# Designing a minibinder against a NifB/NifX family protein

An exposed isoleucine sits on a helix of the target, a NifB/NifX family molybdenum-iron cluster-binding protein from Negativibacillus. Beside it lie an arginine, a serine-bearing loop and a second helix. An 88-residue minibinder faces this site with its helices 4 and 5. All structures and binding outcomes here are computed, not measured.

Target sequence: MIIAIPVEQKDPDACVSSTFGRSGYFLLFDSQTNDFHFLESTFATGQSAGIRAAQLMIDNHVGVLITNRCGENAMRLLSAGNIQVYQTIAGSARDNLERCLAGTLSRL

Starting binder: QVVKMTALEIVKIFYEILKKNLPEIMESPEAKEKFEKFMKKVKNNESNREEYIDDFTVIFLIMLELAKKQGKSPSIIFQIFREFINLL

Mutations are always in the binder. Each design is compared with the baseline, the best design so far, which is initially the starting binder.

## The two helix faces

Binder L61 rests on target R76 and L77, and I85 on target R52, while L64 and L88 only graze target A80 and R52, respectively. What is the expected affinity change for L61A, L64V, I85D and L88H? A decrease. The model finds no reliable placement for the binder, perhaps because smaller or more polar side chains strip away nonpolar contact.

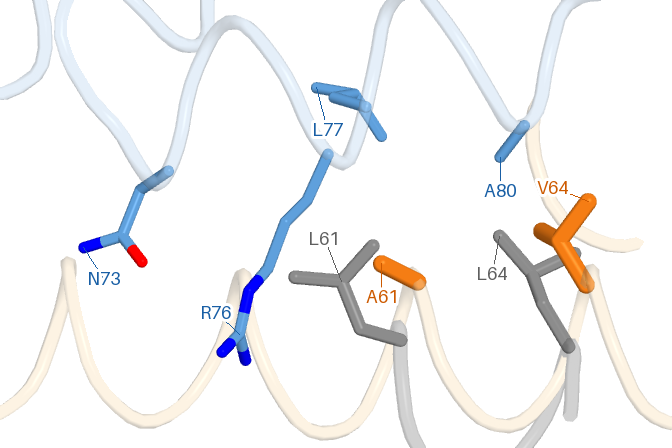
L61A and L64V near target R76, L77 and A80, with old side chains gray, new ones orange and target residues blue. In every panel, a dashed line is a polar contact in that particular model; the text goes by what most predictions agree on, which may be fewer bonds.

Binder V58 brushes target N73, and F81 lies against target I51, Q55 and L77. Would V58L with F81L change predicted binding? Yes, it weakens. No convincing complex emerges. Leucine may fill the ring's place poorly, though V58L could also be responsible.

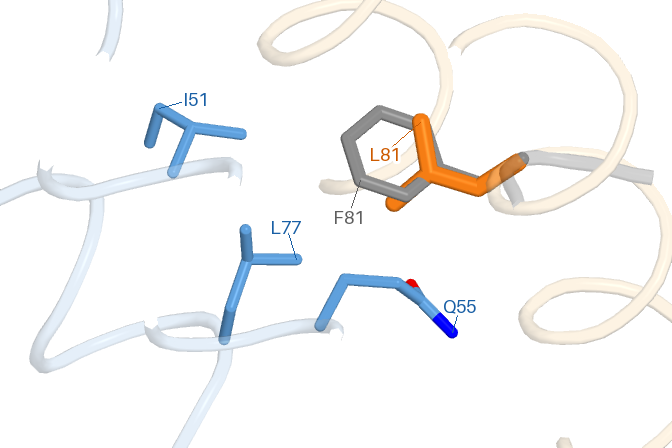
F81L beside target I51, Q55 and L77.

Binder E50 hydrogen-bonds to target S48 and pairs with R52, and binder I53 contacts target S48 and I51. On helix 5, F78 covers target I58 and A80, while R82 meets target Q55 and forms a salt bridge with D59. Is E50N, I53Y, F78S and R82N better, worse or a tie? Worse, the model predicts. The binder's position becomes uncertain, plausibly because an aromatic contact and the salt bridges go together.

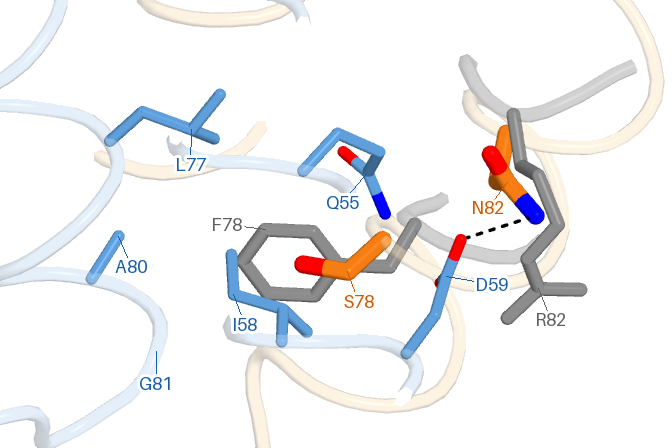
F78S and R82N near target Q55, I58, D59 and A80.

Binder T57 sits against target I51, between E50 at target S48 and R52 and L61 at target R76 and L77. Do E50K, T57R and L61V help or hurt? They hurt predicted binding. With no dependable structure, one can only infer that added positive charge suits an arginine-bearing surface poorly.

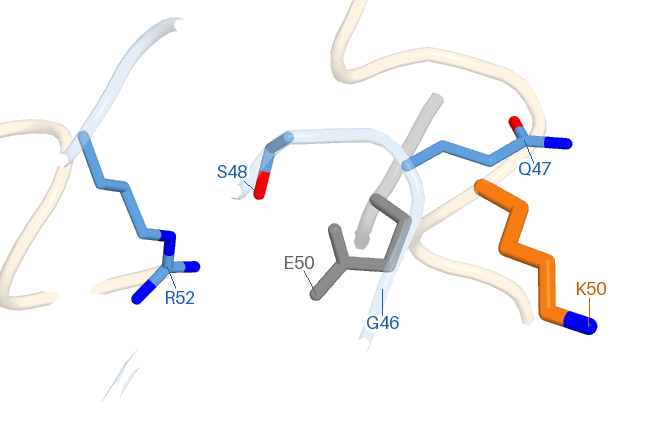
E50K, laid onto the earlier design's pose, near target Q47, S48 and R52.

Binder L64 hardly reaches target A80, and F81 spans target I51, Q55 and L77. What is the net effect of L64I with F81H? A predicted gain in binding. I64 settles onto target A80, H81 hydrogen-bonds to target Q55, and binder D54 gains contact with target I51. Histidine keeps a flat ring while offering the glutamine a polar partner, which may help, but the mutations share the credit. Both enter the baseline.

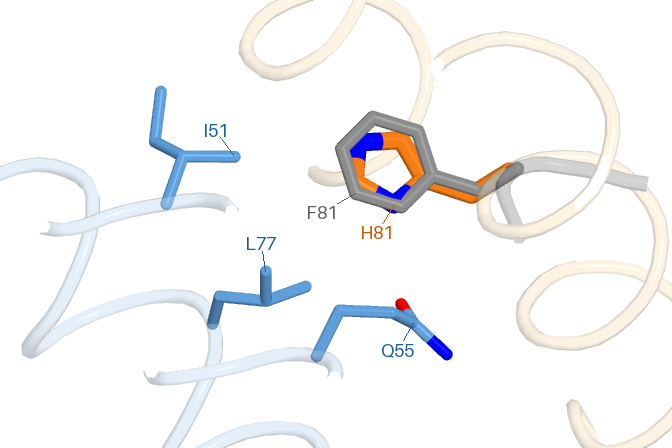
F81H beside target I51, Q55 and L77.

## Along helix 4 and across to helix 5

Binder D54 hydrogen-bonds to target S48 and touches I51, V58 skims target N73, and E16 has no lasting target contact. How is affinity expected to change with E16D, D54E and V58K? Hardly at all. E54 contacts target Q47 and I51 and hydrogen-bonds to N73, which K58 also touches. Trading one polar partner for another may leave little gain, and the baseline stands.

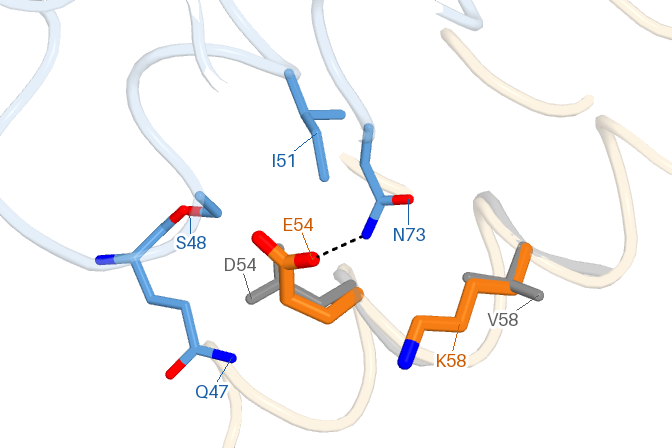
D54E and V58K near target Q47, S48, I51 and N73.

Binder T57 leans on target I51, and R82 engages target Q55 and D59. Would T57W with R82N bind any differently? Yes, far more weakly in the prediction. The model cannot place the binder with confidence. Tryptophan may be too bulky here, and asparagine cannot form the salt bridge.

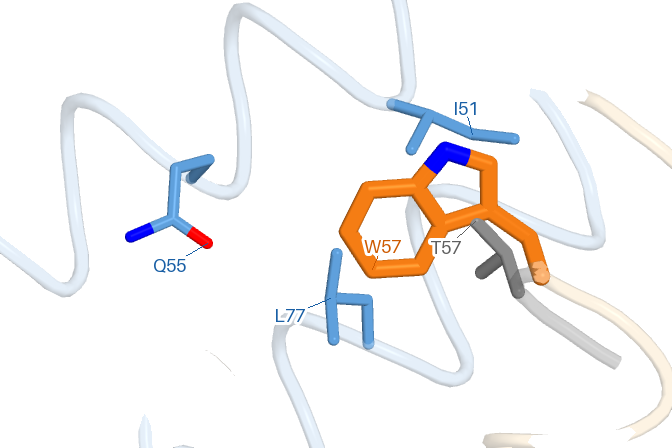
T57W near target I51, Q55 and L77.

Binder E50 now contacts target Q47, S48 and R52, while L61 still rests on target R76 and L77. Does E50T with L61Y come out better, worse or tied? Much worse, by prediction. No trustworthy arrangement is found. The tyrosine may crowd the target helix, on top of the lost acid at position 50.

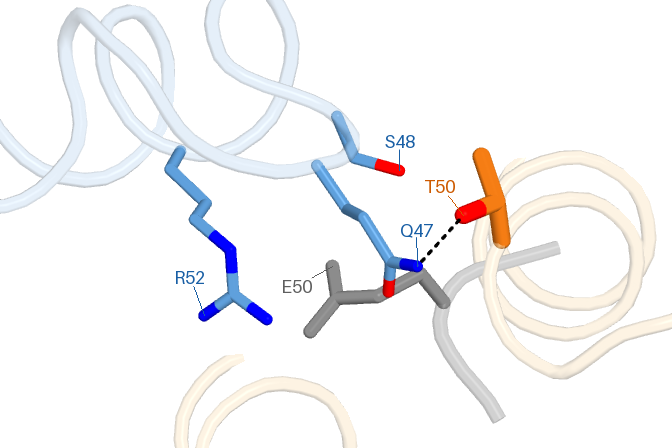
E50T near target Q47, S48 and R52.

Binder E50 and R82 pair with target R52 and D59, respectively, and L61 lies on target R76 and L77. Do E50M, L61Q and R82N help or hurt? They hurt predicted binding badly. The complex is again uncertain, possibly because the salt bridges vanish just as a nonpolar contact turns polar.

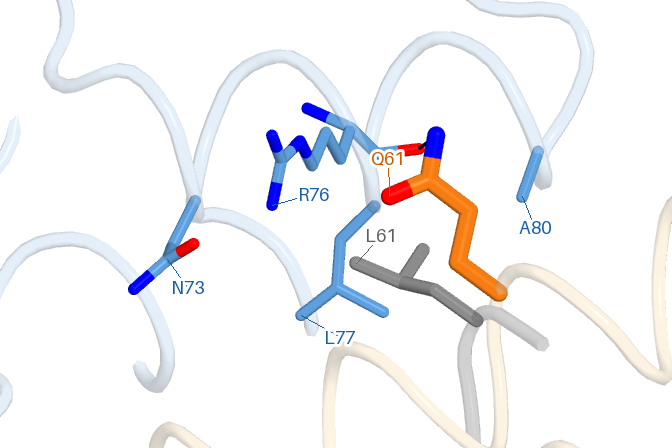
L61Q near target N73, R76, L77 and A80.

Binder F78 covers target I58, L77, A80 and G81, E50 meets target Q47, S48 and R52, and L88 grazes target R52. What do E50L, F78L and L88I do to binding overall? Essentially nothing, the model predicts. L50 keeps only target Q47, L78 keeps only target A80, and I88 still grazes target R52. Binder K68 and I85 lose contacts too. These losses leave the tie unexplained, but suggest that neither the acid nor the ring is indispensable. The baseline stays.

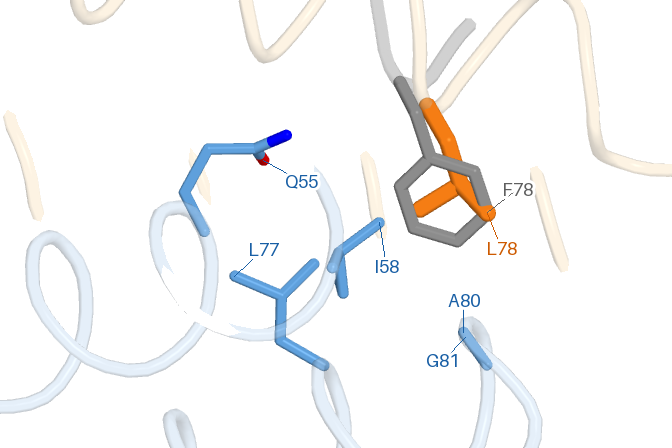
F78L near target I58, L77, A80 and G81.

## The S48 loop and its surroundings

Binder E50 touches target Q47, S48 and R52, I53 rests on target S48, and K68 hydrogen-bonds to the backbone of target A80. What affinity change is expected from E50Q, I53D and K68I? A decrease. Q50 only brushes target Q47, D53 and I68 make no stable contact, and binder D54 leaves target I51. Loosening both ends of helix 4 probably explains the loss.

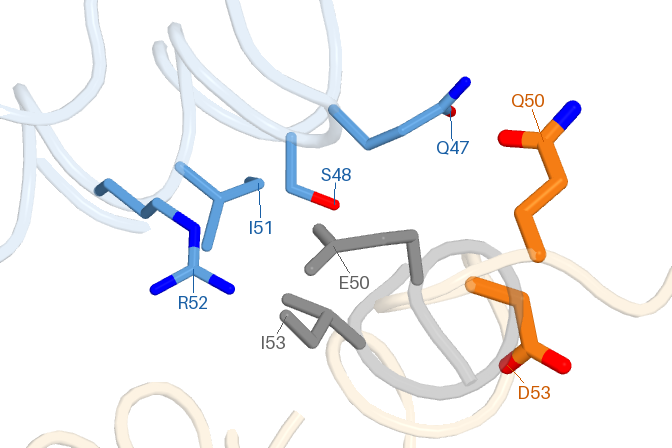
E50Q and I53D near target Q47, S48, I51 and R52.

Binder E50 and R82 pair with target R52 and D59, respectively, and F78 covers the patch around target I58 and A80. Would E50S, F78N and R82N alter modelled binding? Yes, it becomes far weaker. No reliable complex forms in the model. Unlike leucine, asparagine offers that patch little nonpolar surface, though the lost charges may matter as much.

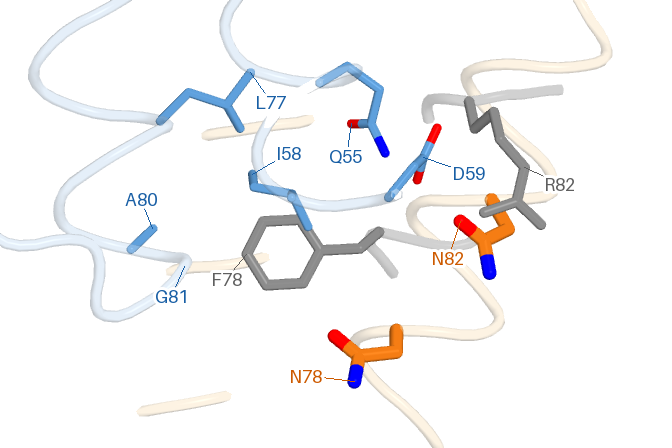
F78N and R82N, laid onto the earlier design's pose, near target I58, D59 and A80.

Binder E50 touches target Q47, hydrogen-bonds through its backbone to S48 and pairs with R52. Is E50D alone better, worse or a tie? Better, in the prediction. D50 nestles against target S48 and hydrogen-bonds to it. The gain belongs to this mutation, probably because the shorter acid fits the loop more closely. D50 joins the baseline.

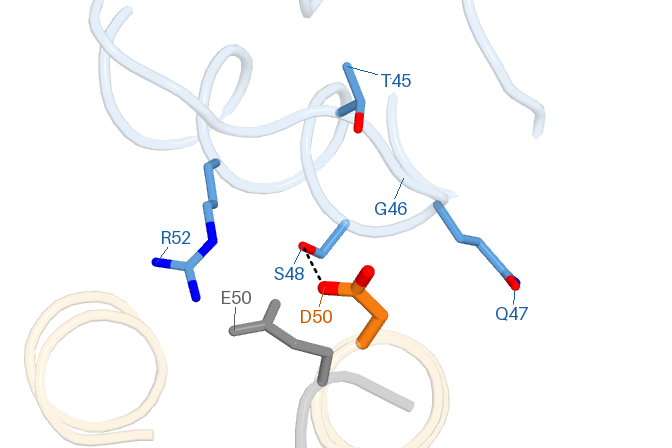
E50D near target G46, Q47, S48 and R52.

Binder I53 contacts target S48 and I51, V58 skims target N73 and R76, and H81 hydrogen-bonds to target Q55. Do I53Q, V58L and H81L help or hurt? They greatly hurt predicted binding. Q53 hydrogen-bonds to target S48, but binder D50 loses its hold there. L58 merely grazes target R76, and L81 touches target Q55 and L77 without a hydrogen bond. The new bonds apparently fail to make up for the lost ones.

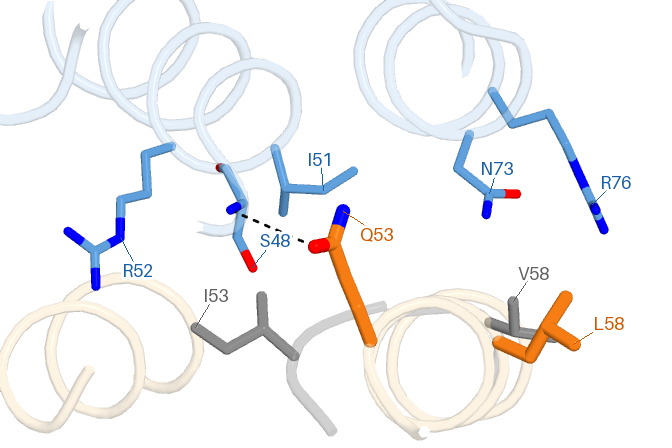
I53Q and V58L near target S48, I51, N73 and R76.

## Around N73, R52 and Q55

In this baseline, binder D54 touches target I51 and hydrogen-bonds to N73, while V3 and F60 have no steady target partner. What is the net effect of V3A, D54E and F60M? A modelled gain in binding. E54 keeps the hydrogen bond and also lies against target N73, and binder D50 pairs with target R52. A3 and M60 stay off the target. The longer acid may help, but it appeared in an earlier tie, so the cause is uncertain. All three are kept.

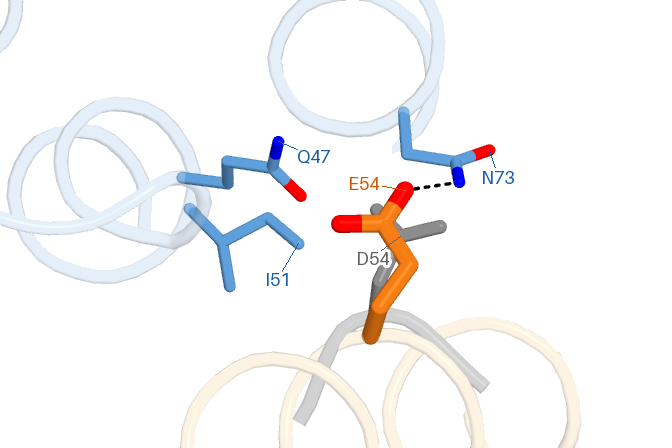
D54E near target Q47, I51 and N73.

Binder I85 rests on target R52 and Q55, whereas K4, K19 and S47 make no consistent target contact. What is the expected affinity change for K4G, K19A, S47G and I85L? An increase. L85 additionally reaches target I51 and makes a backbone hydrogen bond to R52. Binder I53 regains target I51, although D50 loses its salt bridge. Fuller coverage of I51 is a plausible reason, but the other mutations may act indirectly. All four are carried forward.

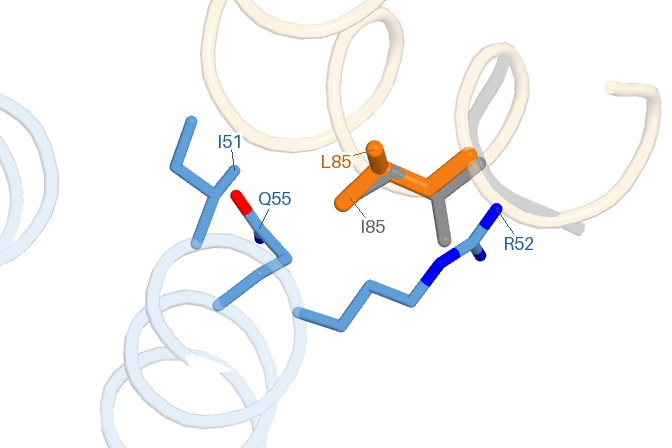
I85L beside target I51, R52 and Q55.

Binder E16, on helix 1, has no steady target contact. Would E16D change predicted binding? No, essentially not. D16 also stays clear of the target, as suits a conservative change outside the interface, and the baseline keeps E16.

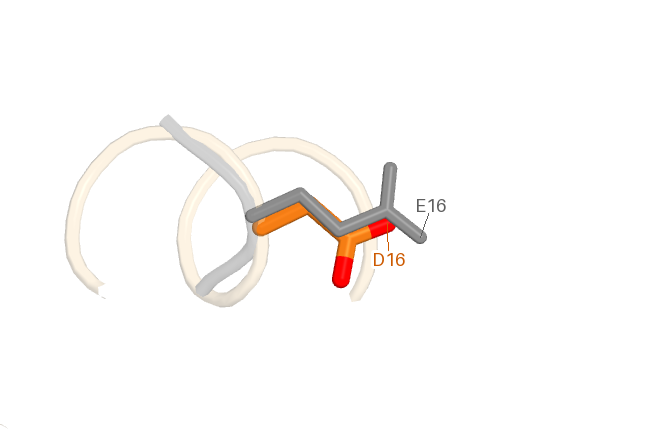
E16D, with no target residue close enough to be drawn.

Binder R49 lies near the like-charged target R52, and D50 hydrogen-bonds to target S48. Binder E54 and H81 hydrogen-bond to target N73 and Q55, respectively. Is R49E, D50N, E54K and H81F better, worse or a tie? Far worse, the model predicts. E49 finds no partner, N50 keeps its bond, K54 just brushes target I51, and F81 contacts target I51, Q55 and L77. Losing the bonds to N73 and Q55 likely outweighs any relief of repulsion.

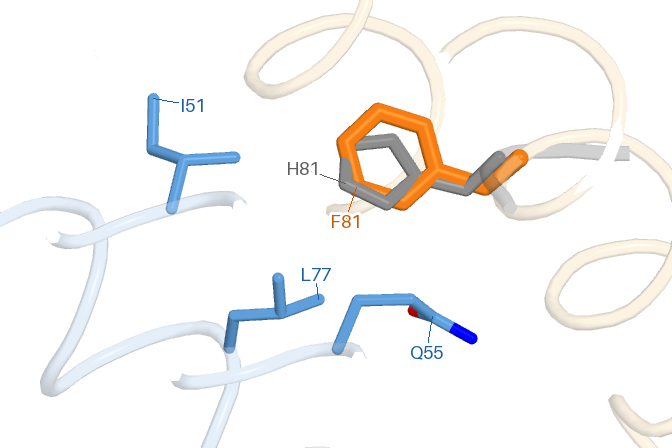
H81F beside target I51, Q55 and L77.

## What this target wants

The best design overall is the one that introduces K4G, K19A, S47G and I85L, and it retains V3A, E50D, D54E, F60M, L64I and F81H. Its interface is modelled with confidence, and it is predicted to bind far better than the start.

Final binder: QVAGMTALEIVKIFYEILAKNLPEIMESPEAKEKFEKFMKKVKNNEGNRDEYIEDFTVIMLIMIELAKKQGKSPSIIFQIHREFLNLL

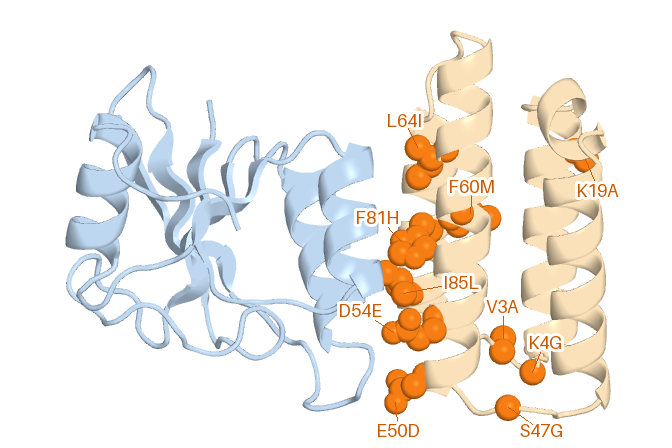
The final complex, with the target pale blue, the binder pale orange and side chains that differ from the start as orange spheres.

The predictions favor a largely nonpolar center. Binder I53, T57 and L85 surround target I51, L61 covers target R76 and L77, and I64 meets target A80. Position 78 suits a hydrophobic side chain over target I58 and A80, with phenylalanine retained and leucine tolerated in one combination.

Around that center, they favor well-placed polar partners: binder D50 for target S48, E54 for target N73, H81 for target Q55, K68 for the backbone of target A80, and R82 for target D59. Only the benefit of D50 is shown in isolation.

Going by the combined mutations that are predicted to fare poorly, avoid bulky residues at binder position 57, replacements for L61 or R82, small polar residues at 78, and lysine at 50 or 54. Keep 53 and 85 aliphatic, and prefer histidine to leucine or phenylalanine at 81.